The starting design was a 121-residue nanobody (VHH) directed at protein roadkill from Anisakis simplex, a target named by orthology to a fruit fly protein and possibly represented here by a single domain.

Target sequence: MLEYMYCGSTVNIENIVESVLALSEKYAIKPLKEFCSNCLASKINTNNLGKTAVIAEFYSLTPLIERCARYLSDNHSSVVGSKGWQELKKHNPGLVIRLLELSK

Starting nanobody: QVQLQESGGGLVQPGGSLRLSCAASGRISSNYIHSWFRQAPGKEREFVAVALWGLGYTFYADSVQGRFTVSRDDAKNTVYLQMNSLKPEDTAVYYCAIYQWTTRTKPLTYWGQGTQVTVSS

The two are predicted to dock like this:
Amino acid sequence: MLEYMYCGSTVNIENIVESVLALSEKYAIKPLKEFCSNCLASKINTNNLGKTAVIAEFYSLTPLIERCARYLSDNHSSVVGSKGWQELKKHNPGLVIRLLELSK
Amino acid sequence: QVQLQESGGGLVQPGGSLRLSCAASGRISSNYIHSWFRQAPGKEREFVAVALWGLGYTFYADSVQGRFTVSRDDAKNTVYLQMNSLKPEDTAVYYCAIYQWTTRTKPLTYWGQGTQVTVSS
């Protein structure tokens, strides 16, 4: 299979969104920052919840933090049992507390 | 390596129109961000428009929303900024920028040299 930039858009959208988010912050492109936040929110799952929450905290995306907390509330046992949650507890315990407080 | 060349700037009366072009020398993937920024004398460079061509989204600064439109011509490897209903406040040097990614590296950023737009009576 030939790898080319066109084909990568279908698989790499999530990776592109992080780069676009960094760009939007650097150049203060508010509508692009909002687009990235919404894209990340639409992709939340058990495997990426921790990473998504870290990104949201770093860029101060309060609506995205709230969406992460809602996902945690709706999927509590799957999330807290995941490796991603254990890594979050180890490296970002303040964020874990924040998410748990919001998830109620 | 990609080089960008803007053109189409000039002097125009208020209410007039201009179309800026940004021609790229070299191959650009369809999955890239094309942006326009502008900088007036003594001010910081500000966002004007951005297009995520691979995803089909465009966004504009509030000050130009409804007056400016981005487009592209893939055959010419060129992107455009159509500027209508121009105001003196639109006077600035306009810069074209292209950002593209791979899955392995940080974005590659290319900037043009700028083209002057002057809106005055």

Residues are numbered sequentially along each chain, not by an antibody scheme. All structures and outcomes described here were computed, and none was checked by experiment.

The nanobody lay against a largely helical, hydrophobic surface. Its CDR2 residues Leu52, Leu55, Tyr57 and Phe59 gathered around target Phe35, with some reaching Pro31 and Leu32. In CDR3, Tyr99, Trp101 and Pro107 covered target Ile16, Ser19, Val20 and Leu23, while Ile33 of CDR1 met Val20 and Leu23. Framework residues Phe37, Phe47 and Trp111 rested against the target's Tyr27, Ile29 and Pro31. Mutations below always refer to the nanobody, and each variant was built from and compared with the current lead, initially this design.

## Variant 1: aromatics in CDR1 and CDR2

Ser30Phe + Ile33Tyr + Val50Trp was predicted to weaken binding greatly. Ile33 had packed against target Val20 and Leu23, Val50 had grazed Ile29, and Ser30 had made no stable contact. The variant could not be placed reliably on the target. Large rings at positions 33 and 50 may have crowded the interface, although no single mutation could be blamed.

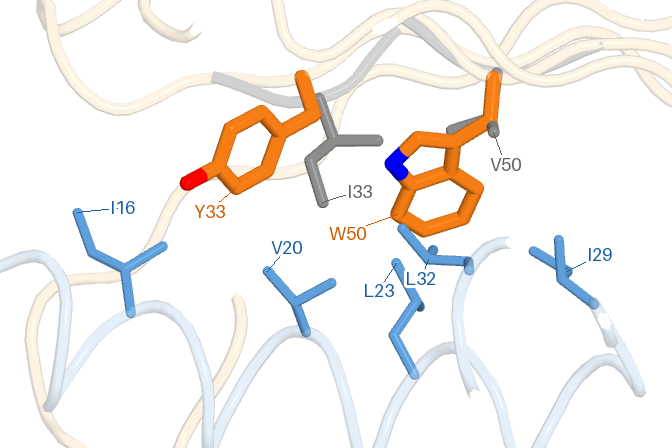
Ile33Tyr and Val50Trp near target Val20, Leu23 and Ile29, with old side chains in gray, new ones in orange and target residues in blue. Here and below, any dashes link polar atoms that lie close in one sampled model; the text follows the consensus of the predictions, so the two can differ.

## Variant 2: a hydroxyl at position 59

Phe59Tyr was predicted to impair binding. Phe59 had lain against target Pro31, Leu32 and Phe35, whereas the tyrosine variant had no dependable binding mode. Since only a hydroxyl was added, this nonpolar patch probably lacked either room or a hydrogen-bonding partner for it.

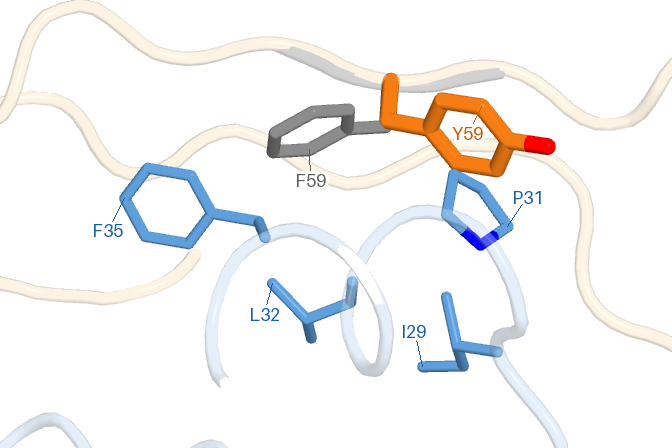
Phe59Tyr beside target Pro31, Leu32 and Phe35.

## Variant 3: smaller side chains in CDR2 and CDR3

Tyr57Val + Trp101Phe + Thr105Ser was predicted to strengthen binding. Val57 preserved the tyrosine's contact with target Phe35. Phe101 sat against Ser19 and Val20, where tryptophan had met Ile16 and Val20, and position 105 made no lasting contact in either form. Smaller hydrophobic groups may have fitted more comfortably, but their contributions were not separated. This variant became the current lead.

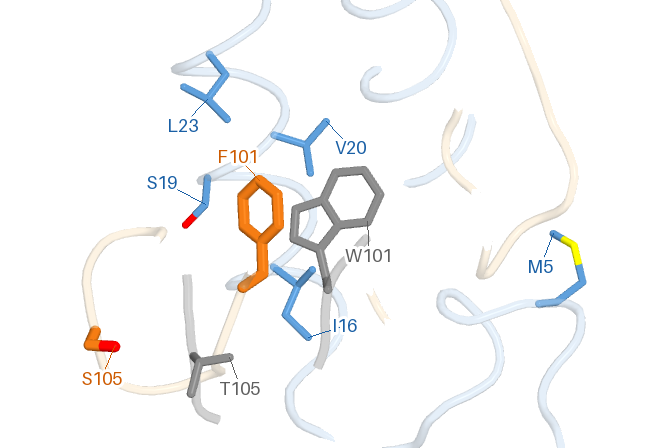
Trp101Phe and Thr105Ser, shown with target Ile16, Ser19, Val20 and Leu23.

## Variant 4: an amide, two acids and an isoleucine

With Leu52Asn + Tyr99Glu + Phe101Ile + Pro107Asp, the nanobody was predicted to bind far more weakly. In the lead, Leu52 packed against target Leu32 and Phe35, Tyr99 against Leu23 and Tyr27, and Phe101 against Ser19 and Val20, while Pro107 brushed Ser19. No convincing complex emerged for the variant. Polar and charged groups are costly to strip of water, which plausibly counted against them on this oily surface.

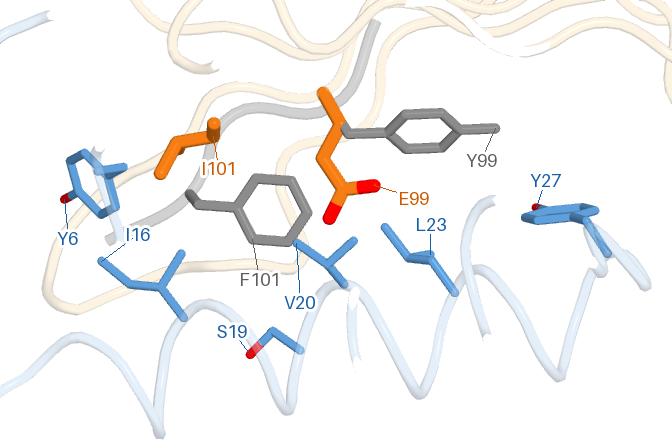
Phe101Ile and Tyr99Glu near target Ser19, Val20, Leu23 and Tyr27.

## Variant 5: changes in all three CDRs

Ile33Tyr + Gly54Asn + Phe59Leu + Thr102Tyr was predicted to impair binding severely. Ile33 had contacted target Val20, Phe59 had covered Pro31 and Phe35, Thr102 had skimmed Ile16, and Gly54 had no steady partner. The variant's position on the target was uncertain. Both designs containing Tyr33 fared badly, but it was never tried alone, and losing the ring at 59 could also have mattered.

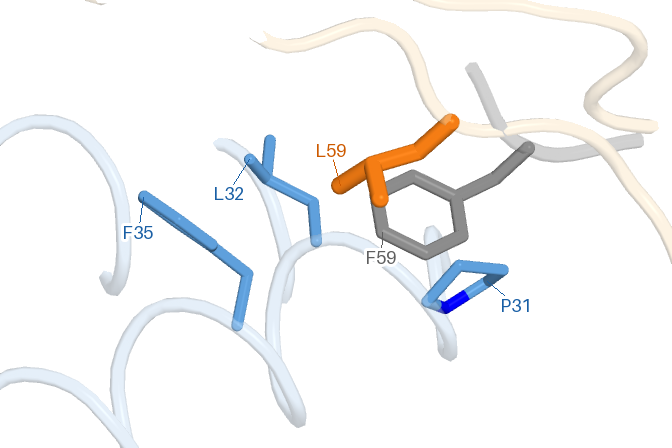
Phe59Leu beside target Pro31, Leu32 and Phe35.

## Variant 6: serine at position 101

Phe101Ser was predicted to weaken binding. The ring's packing against target Ser19 and Val20 gave way to a marginal contact with Ser19. The nanobody shifted, bringing its Leu55 against target Ile16, but this apparently did not make up for the hydrophobic surface removed.

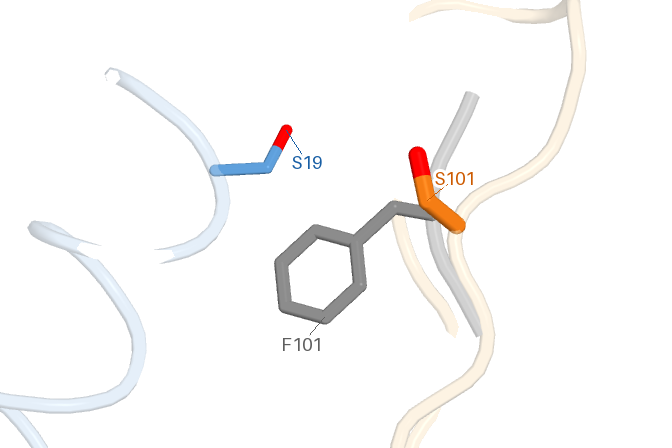
Phe101Ser next to target Ser19.

## Variant 7: two tyrosines, a valine and a lysine

Leu52Tyr + Phe59Tyr + Phe101Val + Thr103Lys was predicted to bind much more weakly, and its placement was unreliable. Three of the mutations altered packing residues: Leu52 at target Leu32 and Phe35, Phe59 at Pro31 and Phe35, and Phe101 at Ser19 and Val20. Thr103 had no stable contact. Tyr59 had already been unfavorable alone, and a second tyrosine on the same patch may have compounded the problem.

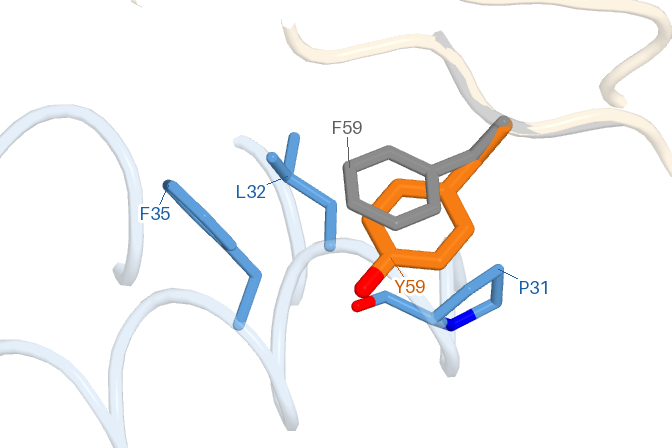
Phe59Tyr with target Pro31, Leu32 and Phe35.

## Variant 8: isoleucine at position 101

Phe101Ile was predicted to leave binding about the same. Isoleucine touched target Ile16, Ser19 and Val20 only lightly, whereas phenylalanine had packed against the latter two. Set beside the serine result, this suggested that nonpolar bulk mattered more here than aromaticity. The lead kept Phe101.

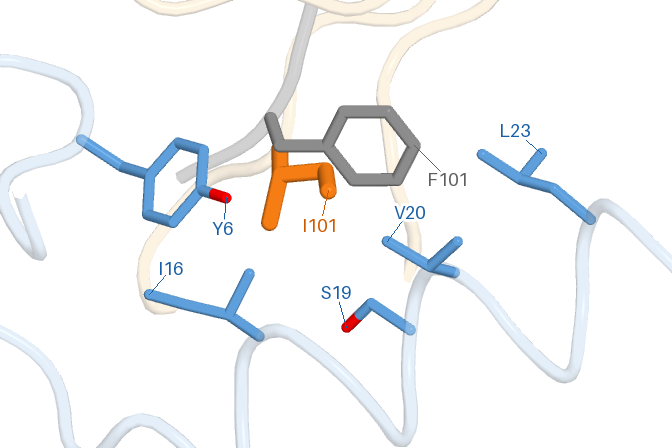
Phe101Ile near target Ile16, Ser19 and Val20.

## Variant 9: glutamine at position 103

For Thr103Gln, predicted binding was essentially unchanged. Neither side chain engaged the target consistently, as would be expected of an exposed loop position, and threonine was retained.

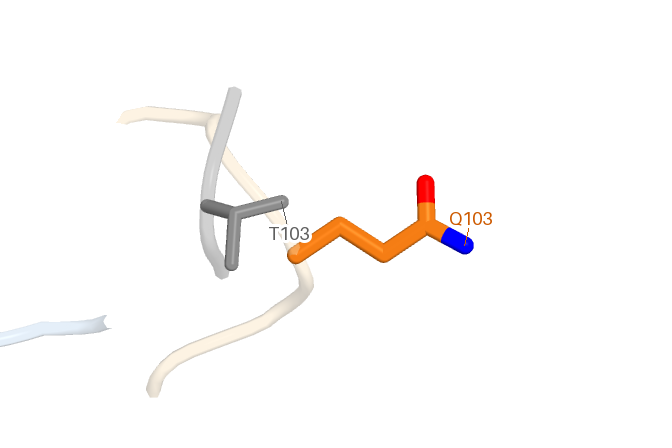
Thr103Gln, with no target residue close enough to be drawn.

## Variant 10: hydrophobic residues in three loops

Asn31Leu + Gly54Met + Thr103Val made little difference to predicted binding. Leu31 and Met54 both reached Val11 in a target loop, from positions that had lacked stable contacts, and nanobody Pro107 settled against target Ser19. Val103 remained unengaged. The contacts did not explain why this extra packing brought no benefit, and the mutations were not kept.

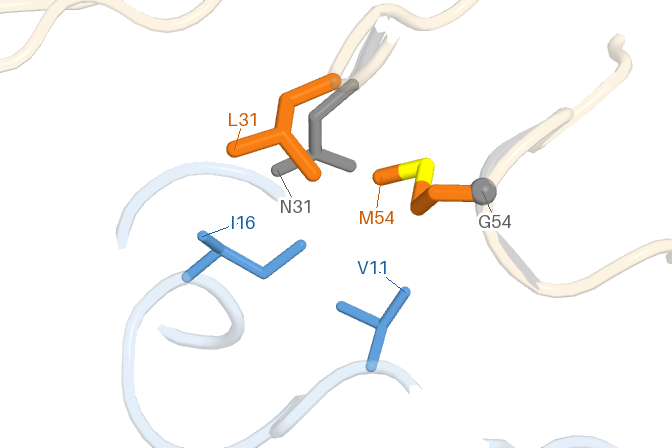
Gly54Met and Asn31Leu near target Val11 and Ile16.

## Variant 11: serine at position 103

Thr103Ser was predicted to bind about as tightly as the current lead. Serine brushed target Asn15, where threonine had made no steady contact. Position 103 again seemed to contribute little, and the lead stood.

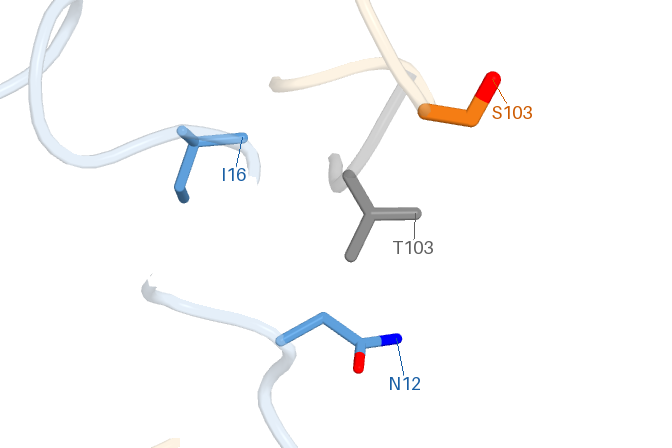
Thr103Ser with target Asn12 and Ile16.

## Variant 12: longer side chains in CDR2 and CDR3

Gly54Leu + Tyr99Arg + Phe101Met + Thr103Met was predicted to impair binding. Tyr99 had packed against target Leu23 and Tyr27, but arginine merely grazed Ser19 and Leu23. Met101 met Ile16 and Ser19 in place of Ser19 and Val20, while positions 54 and 103 stayed unengaged. The binding mode shifted, taking nanobody Leu52 onto target Val20. Exchanging the ring at 99 for a flexible, charged chain was a plausible cause, though not an isolated one.

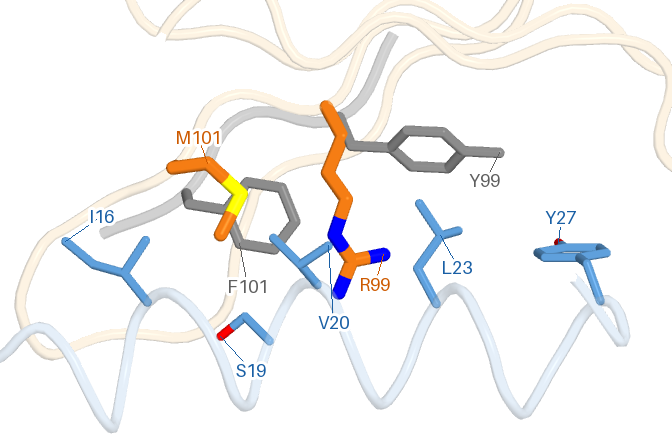
Phe101Met and Tyr99Arg near target Ile16, Ser19, Val20, Leu23 and Tyr27.

## Variant 13: phenylalanine at position 99

Tyr99Phe was predicted to improve binding. The ring remained against target Leu23 and Tyr27, and nanobody Val50 now packed against target Ile29. Removing the hydroxyl probably spared the cost of burying a polar group and may have allowed a closer fit, mirroring the result at position 59. Phe99 was carried forward in the new lead.

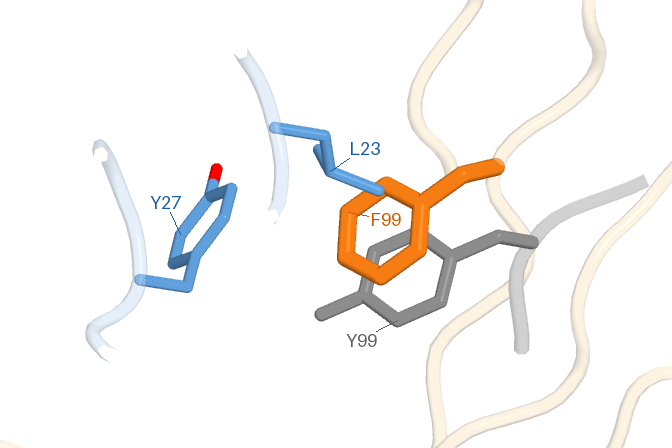
Tyr99Phe beside target Leu23 and Tyr27.

## Variant 14: histidine at position 101

Phe101His was predicted to weaken binding. In the current lead, Phe101 spanned target Ile16, Ser19, Val20 and Leu23, of which histidine retained only Ile16. Nanobody Pro107 gained a contact with target Leu23, but Val50 lost Ile29 and Leu52 lost Phe35. A polar ring thus seemed a poorer substitute than the nonpolar isoleucine had been.

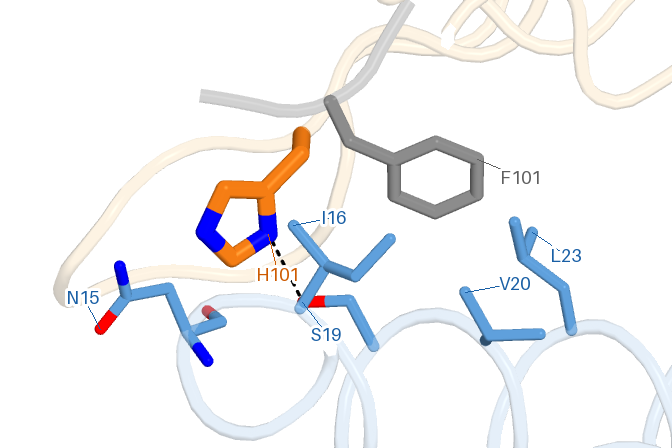
Phe101His with target Ile16, Ser19, Val20 and Leu23.

## Variant 15: an isoleucine and three aromatics

Leu55Ile + Val57Tyr + Phe59Trp + Thr109Trp was predicted to bind more weakly. Ile55 kept target Phe35 and added Tyr6, while position 57 moved from Tyr6, its partner in this lead, to Phe35. Trp59 preserved the contacts with Pro31 and Phe35, and Trp109 packed against Leu23 and Tyr27, where threonine had only skimmed Tyr27. The contacts alone did not account for the loss, although the larger rings may have introduced strain.

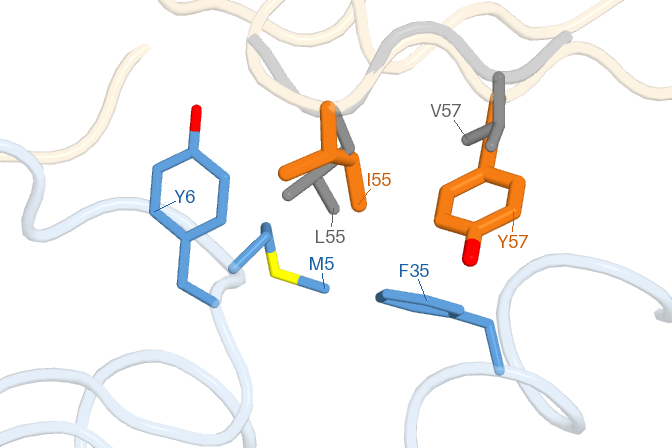
Leu55Ile and Val57Tyr near target Met5, Tyr6 and Phe35.

## Variant 16: positions 55, 57 and 99

The combination Leu55Gln + Val57Tyr + Phe99Val was predicted to impair binding. As the nanobody shifted, position 55 left target Phe35 for Val11. Tyr57 packed against Met5 and Phe35 and hydrogen-bonded to the backbone of Tyr6, the residue valine had contacted. Val99 held Leu23 but lost Tyr27. The new hydrogen bond apparently did not offset the hydrophobic packing given up at 55 and 99.

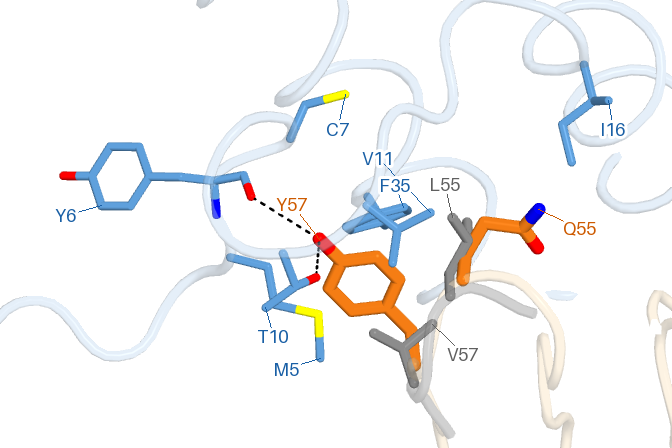
Val57Tyr and Leu55Gln with target Met5, Tyr6, Val11 and Phe35.

## Variant 17: methionine and three polar substitutions

His34Asp + Leu52Met + Thr58Arg + Lys106Ser was predicted to strengthen binding. Only position 52 contacted the target steadily, with methionine keeping Leu32 but giving up leucine's contact with Phe35. Elsewhere, nanobody Asn31 came to rest against target Ile16. These changes offered no clear explanation, and indirect effects on loop shape or charge remained possible. All four mutations passed into the current lead.

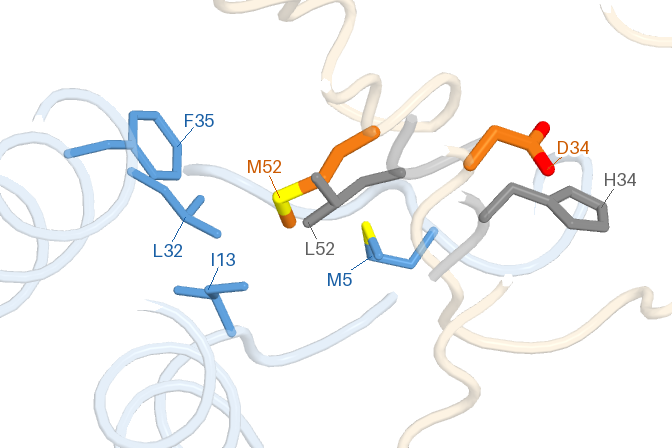
Leu52Met and His34Asp, shown with target Ile13, Leu32 and Phe35.

## Variant 18: positions 31, 99 and 101

Asn31Trp + Phe99Tyr + Phe101Ile was predicted to weaken binding sharply. Trp31 added target Val11 to the existing Ile16 contact, Tyr99 kept Leu23 and Tyr27, and nanobody Phe37 gained Ile29. Ile101, however, retained only Ile16 and Ser19, losing Val20 and Leu23. Restoring the hydroxyl at 99 reversed an earlier gain and probably contributed. Isoleucine at 101 had been tolerated in an earlier lead, so any cost here would have depended on its surroundings.

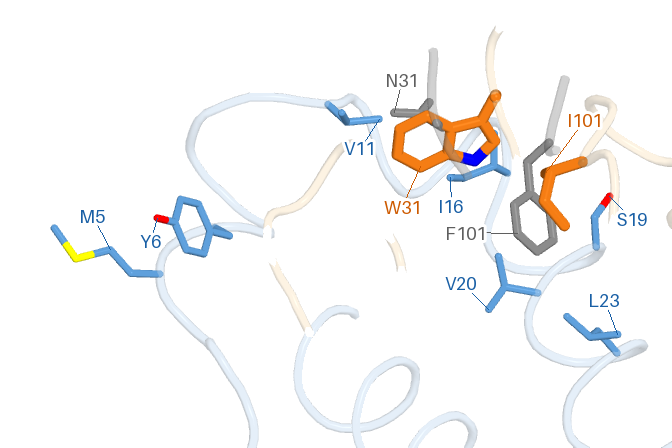
Phe101Ile and Asn31Trp near target Val11, Ile16, Ser19, Val20 and Leu23.

## Variant 19: positions 33, 104 and 109

Ile33Leu + Arg104Asp + Thr109Ser left predicted binding roughly where it was. Ile33 had lightly touched target Val20, Leu23 and Leu32, and leucine still grazed the latter two. Ser109 lost a faint contact with Tyr27, while position 104 had no stable partner with either charge. Only marginal contacts changed, and the mutations were not adopted.

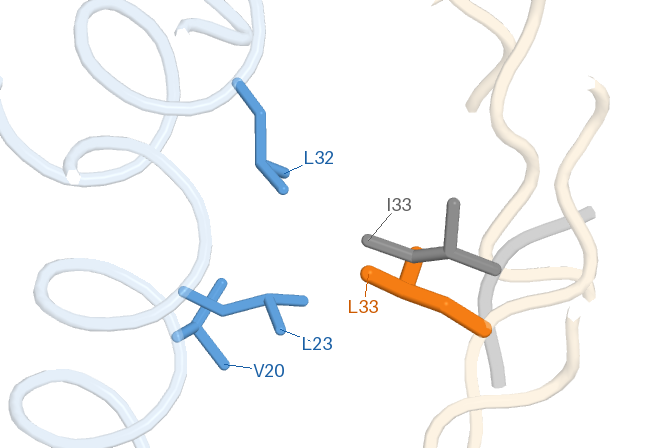
Ile33Leu beside target Val20, Leu23 and Leu32.

## The final design and the target's preferences

The best design overall was variant 17, carrying His34Asp + Leu52Met + Tyr57Val + Thr58Arg + Tyr99Phe + Trp101Phe + Thr105Ser + Lys106Ser. It was predicted to bind far more tightly than the starting nanobody, with moderate confidence in the modelled interface.

Final nanobody: QVQLQESGGGLVQPGGSLRLSCAASGRISSNYIDSWFRQAPGKEREFVAVAMWGLGVRFYADSVQGRFTVSRDDAKNTVYLQMNSLKPEDTAVYYCAIFQFTTRSSPLTYWGQGTQVTVSS

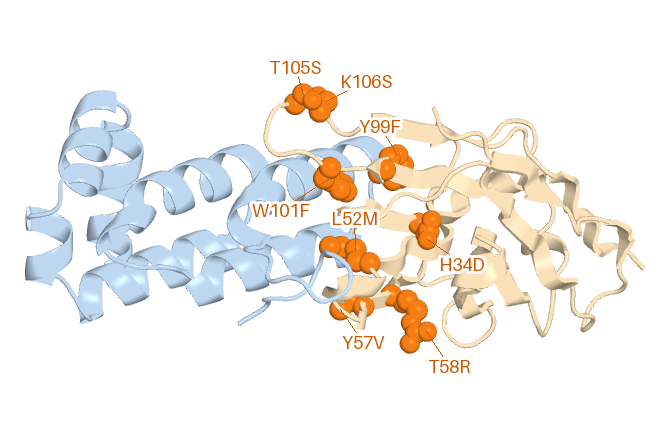
The final complex, with the target in pale blue, the nanobody in pale orange and side chains that differ from the start as orange spheres.

The predictions favored a hydrophobic binding face built around three phenylalanines. Nanobody Phe59 covered target Pro31, Leu32 and Phe35, and Phe99 packed against Leu23 and Tyr27. At both positions, single mutations favored the plain ring over tyrosine. Phe101 spanned target Ile16, Ser19, Val20 and Leu23 and appeared to need nonpolar bulk, since isoleucine was tolerated in one background while serine and histidine were unfavorable.

Around this core, the favored design placed aliphatic side chains, with Val50 on target Ile29, Met52 on Leu32, Leu55 on Ile13 and Phe35, and Val57 on Phe35. Asn31 rested against target Ile16. Framework residues Phe37 and Trp111 met target Tyr27, and Phe47 met Ile29 and Pro31, although these three were never varied. Position 103 tolerated modest changes without benefit.

The predictions argued most directly against polar groups at 59, 99 and 101. On the weaker evidence of combined mutations, they also disfavored large aromatics at 33, 50 and 52, polar residues at 52 and 55, and charged or small side chains at 99. Additional contacts at the rim did not reliably help, and the models favored preserving a close, nonpolar fit across the center of the site.